# Nanobody substitutions against the ACBD5 ACB domain

The target is the ACB domain of mouse acyl-CoA-binding domain-containing protein 5.

Target sequence: YETRFEAAVKVIQSLPKNGSFQPTNEMMLKFYSFYKQATEGPCKLSRPGFWDPIGRYKWDAWSSLGDMTKEEAMIAYVEEMKKIIETMPM

Starting nanobody: EVQLVESGGRLVRTGGSLRLSCAASGFTSPPHLKGWFRQAPGKEREVVAAINVETGSTWHADFVKGRFTISRDNAKNTVYLQMNSLKPEDTAVYYCAALVILRGLRPEVYWGQGTQVTVSS

Here is the predicted structure of the unmutated complex.
């Protein structure tokens, strides 16, 4: 699952370069949260300040995963990528 | 074209009150945050207060807490800064700012031209 996870990360990182597909902010936050949980585990950072709303969105998304294990997060990342690929326009 | 226009800055005595206004126009995406910053001569620009345009939640810097209050009128696309118990240390150019979050989680910050507030002893 680590090898599949690494491949999925590369696919997701390449999407804006390969076509007209433009991810929503919700989609980007979901992938961000699974990536952070998979690579660093549960969020241990303090919530960012009021004038950093993007940092706050990222923190909230990562923190919401709670005690999800690194393995579970890697699997979730891959499954989300599959959903996106299945619905992408050509 | 996005424009933020501050108004209301003037000379006031220590202990006085003043209300600043910031009218916004030209935004194609609604701002996420609006706020007030100030810059005294020879100092860095610093955040004074901010408001989440969607939720109405507010934040105030400790050095103005209890004295300044940010508020909004979304129908007029305007934010206000009510300044009470003014001190000479509050003398600065006050700037309105708006933060828009674009697709791709990209922030853009827009600034007004500033309005001078001078507090005399």
């Amino acid at each position: 699952y680590e090898t599949r996870f690494e491949a999925a990360v590369k696919v997701i990182q390449s999407l804006p370069k390969n076509g007209s597909f433009q991810p929503t902010n919700e989609m980007m936050l979901k992938f961000y949260s699974f990536y952070k949980q998979a690579t660093e585990g549960p969020c241990k950072l303090s919530r960012p300040g009021f004038w950093d709303p993007i940092g706050r969105y990222k923190w909230d998304a990562w923190s919401s995963l709670g005690d999800m294990t690194k393995e579970e997060a890697m699997i979730a990342y891959v499954e989300e990528m599959k959903k996106i690929i299945e619905t992408m326009p050509m | 074209e996005v424009q933020l226009v501050e108004s209301g800055g003037r000379l006031v005595r220590t202990g006085g009150s003043l209300r600043l206004s910031c009218a916004a126009s030209g935004f194609t995406s609604p701002p996420h945050l609006k706020g007030w910053f100030r810059q005294a001569p020879g100092k860095e620009r610093e955040v004074v207060a901010a408001i989440n345009v969607e939720t109405g939640s507010t934040w105030h810097a400790d050095f103005v807490k209890g004295r300044f209050t940010i508020s909004r009128d979304n129908a007029k696309n305007t934010v206000y800064l009510q300044m009470n118990s003014l001190k000479p240390e509050d003398t600065a150019v006050y700037y309105c700012a708006a933060l828009v979050i674009l697709r791709g989680l990209r922030p853009e910050v827009y600034w007004g031209q500033g309005t001078q507030v001078t507090v005399s002893s």

All structures and binding effects here are computed rather than measured, and may be mistaken.

## The CDR3 loop

With binder glycine 104 changed to tryptophan (numbering sequentially along each chain), affinity will probably increase. Glycine offers only a backbone hydrogen bond to target Asn25. Tryptophan keeps that bond, adds one to target Gln22, and lies against Leu15, Lys17, Pro23 and Met28. Covering this largely nonpolar patch presumably outweighs the lost contact between binder Arg103 and target Thr24. This design becomes the running best.

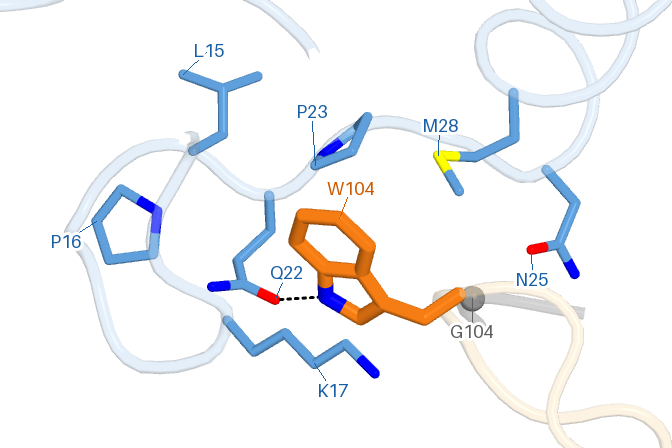
Glycine 104 to tryptophan, with the old residue gray, the new one orange, and target residues including Gln22, Pro23 and Met28 blue. Dashes in these pictures mark polar contacts in a single prediction; the discussion ignores those that don't recur across predictions.

Modelling suggests that proline 107 to aspartate greatly hinders recognition of the target. Proline rests on target Ile54, whereas the aspartate forms a salt bridge with target Lys58 and the nanobody sits in a different pose. The charge pair apparently does not make up for the rearrangement, and proline stays.

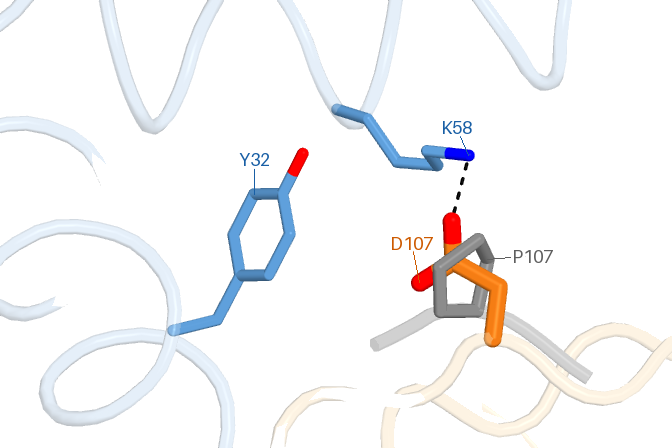
Proline 107 to aspartate near target Tyr32 and Lys58, with the old binder laid onto the new pose.

For this binder, leucine 33 to glutamine with tryptophan 104 to glycine is predicted to hinder binding. In CDR1, Leu33 touches target Phe50, Trp51 and Pro53; glutamine gains a hydrogen bond to the Phe50 backbone but lets go of Trp51. Gly104 meanwhile gives up everything the indole ring supplied. Either loss could contribute, and neither substitution is kept.

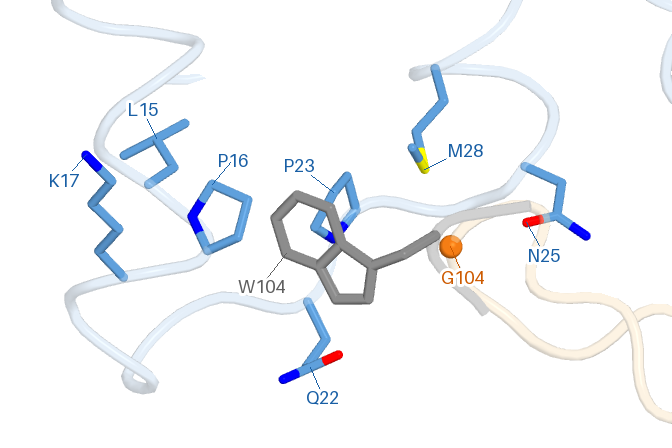
Tryptophan 104 to glycine, with target Leu15, Lys17, Gln22, Pro23 and Met28.

The interface with arginine 103 to proline and tryptophan 104 to glycine is likely worse than that of the running best. Arginine lies along target Gln22, while proline only grazes Asn25. Since the tryptophan's contacts vanish too, we cannot tell what the proline itself costs.

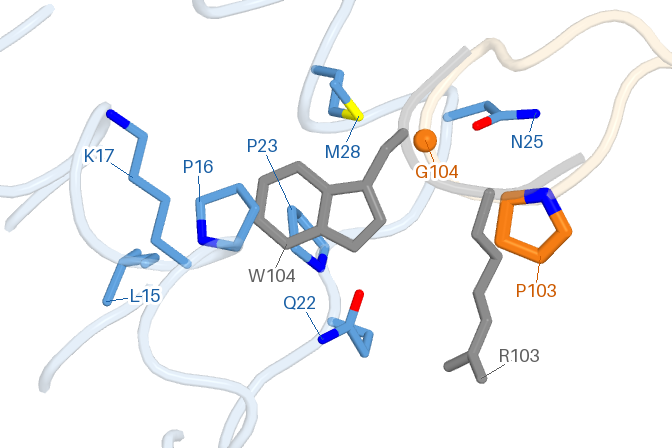
Arginine 103 to proline and tryptophan 104 to glycine, with target Gln22, Pro23, Asn25 and Met28.

## Around target Phe50, Trp51 and Asn25

Checked in silico, isoleucine 51 to leucine looks like a wash. Both isomers only brush target Phe50, so there is probably little to gain or lose here. Binder Ala97 slips off target Trp51 without evident penalty, and the running best keeps its isoleucine.

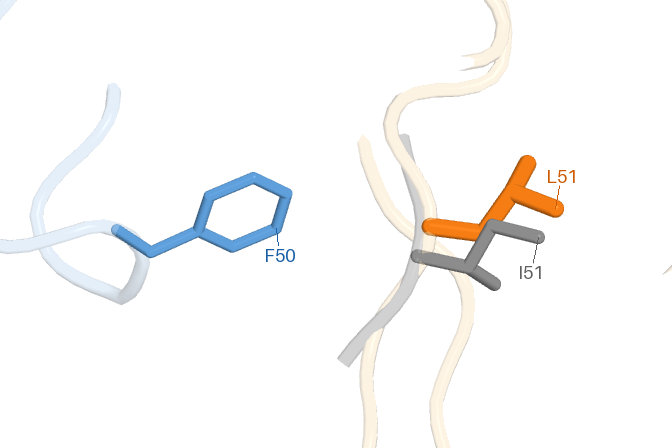
Isoleucine 51 to leucine beside target Phe50.

On changing glycine 35 to alanine, affinity is expected to fall. Glycine sits at the very edge of target Trp51, and alanine makes no lasting contact. The neighbours are more telling: binder Leu33, Phe37 and Ala97 all lose that tryptophan, although Trp59 picks it up. My reading is that even one methyl group crowds the space where the target's ring settles.

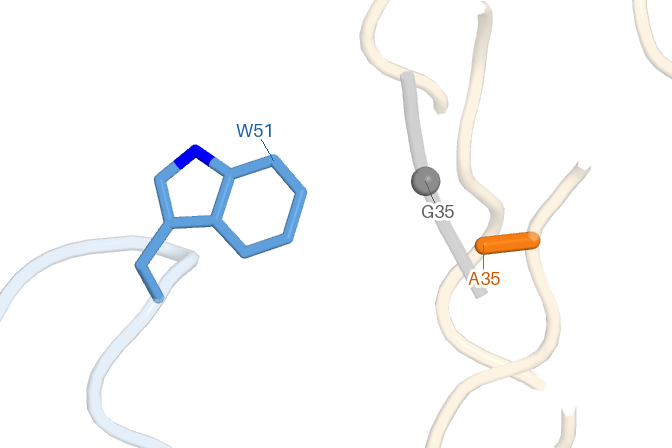
Glycine 35 to alanine beside target Trp51.

The model suggests that leucine 102 to tyrosine leaves recognition about the same. Either residue hydrogen-bonds to target Asn25 through its backbone, which may be why exchanging these side chains matters so little. Leucine is retained.

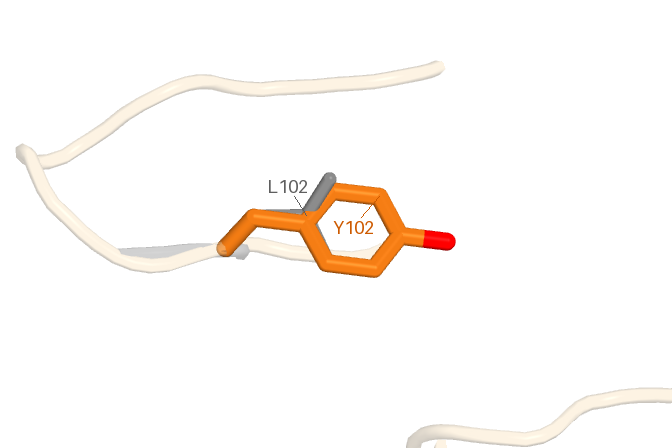
Leucine 102 to tyrosine, with no target residue near enough to draw.

Serine 57 to isoleucine together with tryptophan 59 to leucine is predicted to weaken binding. Binder position 57 skims target Phe50 either way, and Leu59 still meets that ring as tryptophan did. Target Trp51 gains binder Val47 and loses Ala97. A broad aromatic face may suit Phe50 better than leucine does, but the contacts do not settle the cause.

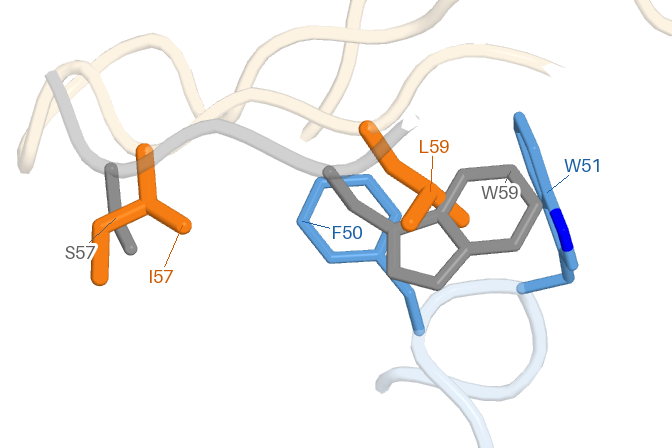
Serine 57 to isoleucine and tryptophan 59 to leucine, with target Phe50 and Trp51.

## CDR1 and target Pro53

With histidine 32 to phenylalanine and leucine 33 to phenylalanine, the computed interface is far worse than that of the running best. His32 normally contacts target Pro53 and hydrogen-bonds to Tyr57, while Leu33 fits against target Phe50, Trp51 and Pro53. The variant cannot be placed reliably, so there are no new contacts to read. Phenylalanine cannot make histidine's hydrogen bond, and two phenyl rings may be too bulky here.

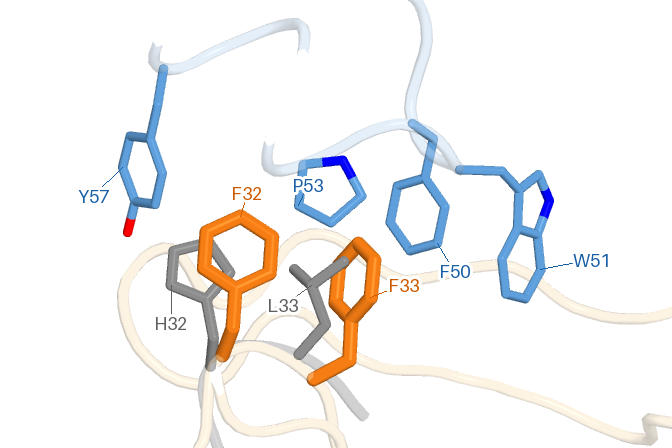
Histidine 32 and leucine 33 each changed to phenylalanine, with target Phe50, Trp51, Pro53 and Tyr57.

In silico, histidine 32 to serine with leucine 99 to tryptophan looks like a downgrade. The short serine scarcely reaches target Pro53 and Tyr57, and Trp99 lies on target Trp51 where leucine met Pro53. Binder Leu33 and Ile101 also come away from Pro53. Uncovering that proline plausibly costs more than the new packing around Trp51 returns, though the blame cannot be divided between the substitutions.

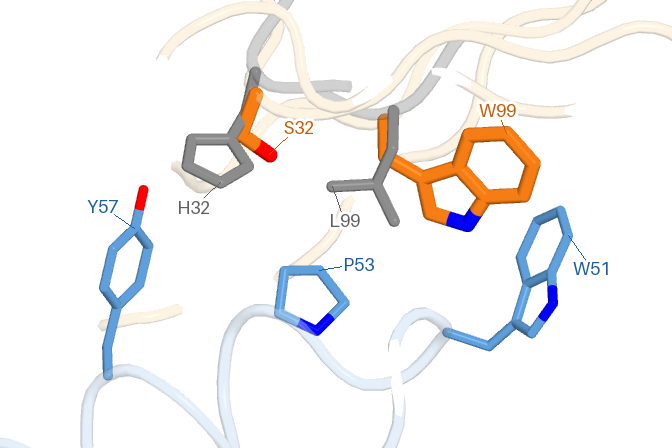
Histidine 32 to serine and leucine 99 to tryptophan, with target Trp51, Pro53 and Tyr57.

## Along CDR3 and the rim

If we change arginine 103 to lysine and leucine 105 to isoleucine, affinity will probably drop sharply. Arg103 touches target Gln22, and Leu105 nestles against target Asn25, Met28 and Leu29 while its backbone bonds to Asn25. Conservative as both substitutions look, no dependable pose emerges. Isoleucine branches next to the backbone and might distort the loop, but it is not tested alone.

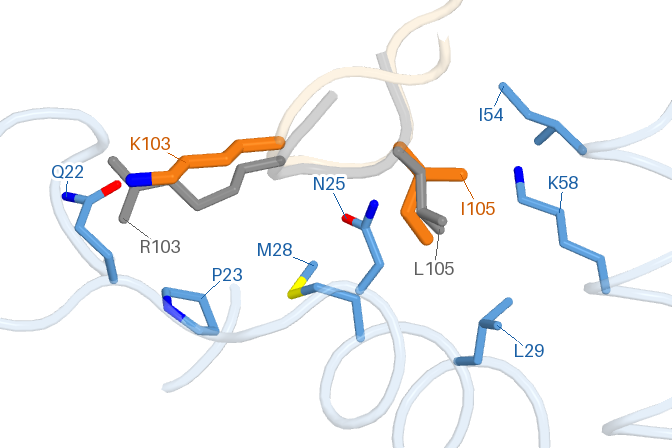
Arginine 103 to lysine and leucine 105 to isoleucine, with target Gln22, Asn25, Met28 and Leu29.

Modelling suggests that leucine 102 to asparagine with arginine 103 to tyrosine severely hinders recognition. The original pair provides a backbone bond to target Asn25 and a contact with Gln22, and the variant's placement is again uncertain. Position 102 tolerates tyrosine, but that does not clear asparagine; either substitution might alter the loop's shape.

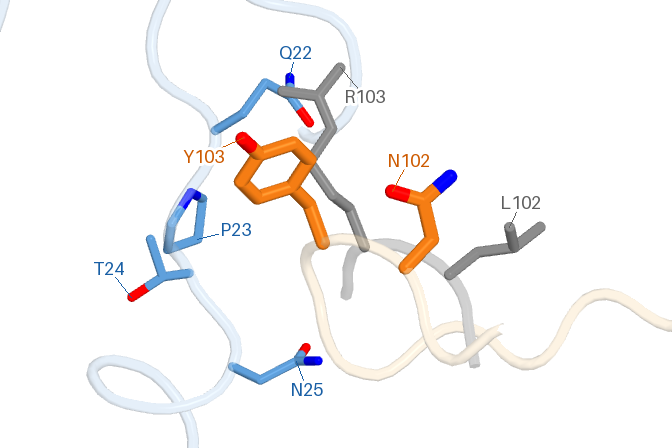
Leucine 102 to asparagine and arginine 103 to tyrosine, with target Gln22 through Asn25.

For this binder, glutamate 54 to lysine with valine 109 to threonine is predicted to help binding. Binder position 54, in CDR2, has no persistent target contact with either charge. Thr109 just reaches target Trp51, where valine had no steady contact. So small a difference does not explain the gain, and both substitutions join Trp104 in the running best.

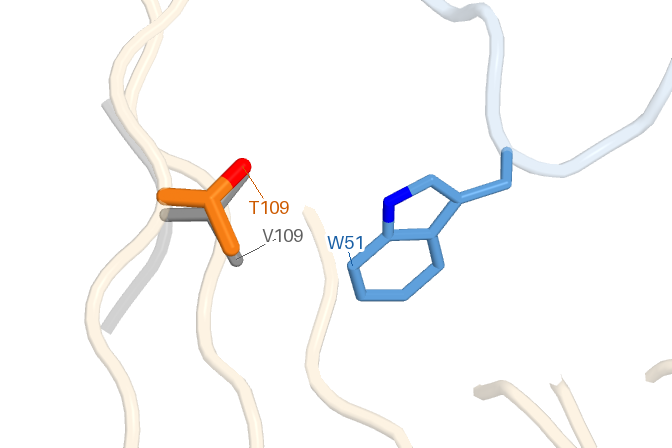
Valine 109 to threonine beside target Trp51.

The interface with leucine 105 to histidine is likely much worse than that of the running best. Histidine holds none of leucine's contacts with target Asn25, Met28 and Leu29, not even the backbone bond. Binder His32 and Ile101 also stop packing against target Tyr57, although Thr109 gains a hydrogen bond to Trp51. A polar ring seems a poor match for the greasy surface of Met28 and Leu29, and leucine stays.

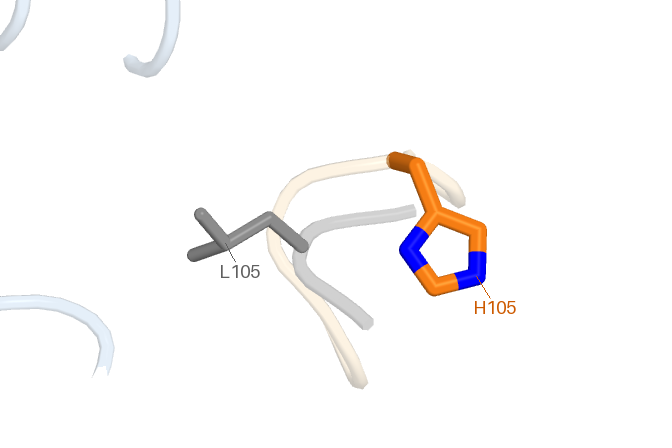
Leucine 105 to histidine, with the old binder laid onto the new pose and no target residue near enough to draw.

Checked in silico on the current background, proline 107 to aspartate looks like a large upgrade. This time aspartate keeps proline's contact with target Ile54, despite the like charge of target Asp52 nearby. Binder Leu105 now reaches target Lys58, and Thr109 both rests on and hydrogen-bonds to target Trp51. In exchange, binder His32 loses its packing with target Tyr57, binder Ser57 leaves Phe50, and Arg103 loses a hydrogen bond to Gln22.

The same substitution fares far worse before Lys54 and Thr109 are present, so its value depends on context. Perhaps releasing proline's backbone constraint lets the threonine hydroxyl make a bond that valine cannot. Asp107 is carried forward.

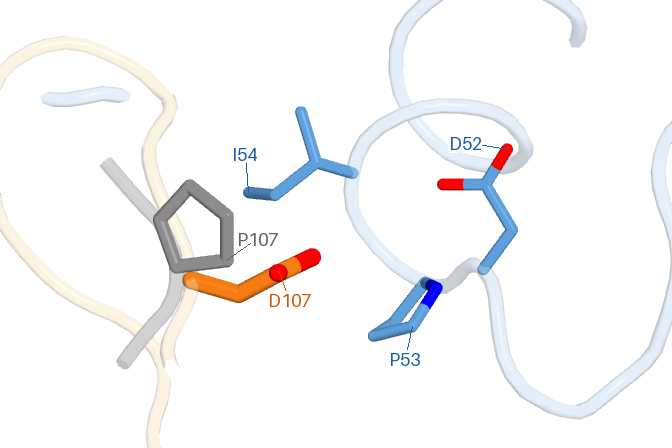
Proline 107 to aspartate, with target Asp52, Pro53 and Ile54.

## CDR2 against target Phe50

With alanine 50 to phenylalanine and asparagine 52 to aspartate, affinity is expected to fall steeply. The binder's small Ala50 tucks against target Phe50 and Trp51, while Asn52 only grazes Phe50. The variant finds no convincing pose. A phenyl ring may not fit where a methyl did, though the added charge could also contribute.

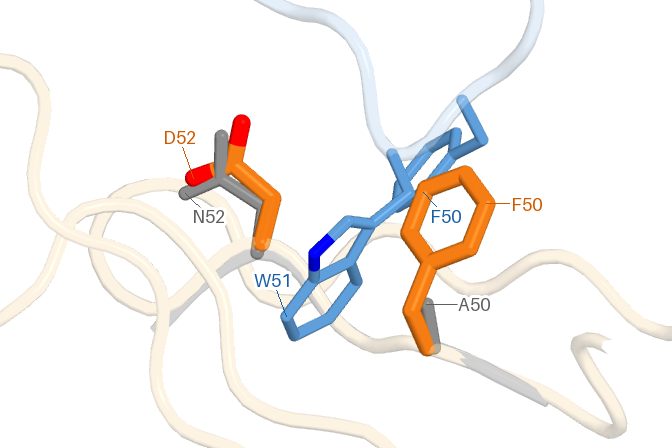
Alanine 50 to phenylalanine and asparagine 52 to aspartate, laid onto the earlier pose beside target Phe50 and Trp51.

The model suggests that asparagine 52 to glutamate makes little difference to recognition, and it is not kept. Both side chains make only glancing contact with target Phe50. A negative charge thus seems tolerable here, which casts suspicion on the phenylalanine in the preceding design, although glutamate is an imperfect stand-in for aspartate.

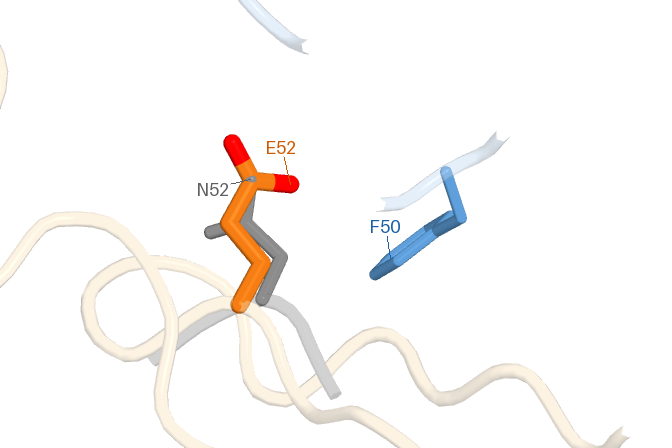
Asparagine 52 to glutamate beside target Phe50.

## The whole interface

The best design combines glycine 104 to tryptophan, glutamate 54 to lysine, valine 109 to threonine and proline 107 to aspartate. It is predicted to bind far better than the start, with a confidently modelled interface.

Final sequence: EVQLVESGGRLVRTGGSLRLSCAASGFTSPPHLKGWFRQAPGKEREVVAAINVKTGSTWHADFVKGRFTISRDNAKNTVYLQMNSLKPEDTAVYYCAALVILRWLRDETYWGQGTQVTVSS

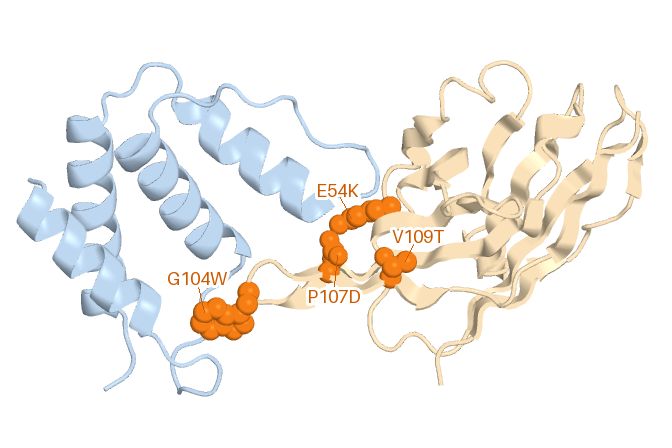
The final complex, with the target pale blue, the binder pale orange and side chains that differ from the start as orange spheres.

The predictions favor a binder that covers two patches. Around target Asn25, they favor backbone hydrogen bonds from binder positions 102, 104 and 105, a large aromatic at 104 spanning target Lys17, Pro23 and Met28, and leucine at 105 against Met28 and Leu29. Around target Phe50, Trp51 and Pro53, they favor a nonpolar lining of binder Leu33, Phe37, Trp59, Ala97, Leu99 and Ile101, with His32 alongside and small residues at 35 and 50. Aspartate at 107 is favored only in the background carrying Lys54 and Thr109, where the threonine bonds to target Trp51.

The predictions argue against histidine at 105, glycine at 104 and even alanine at 35. With less certainty, since these substitutions come in pairs, they also argue against added bulk at 33, 50 or 99 and against replacing His32, Trp59 or Arg103.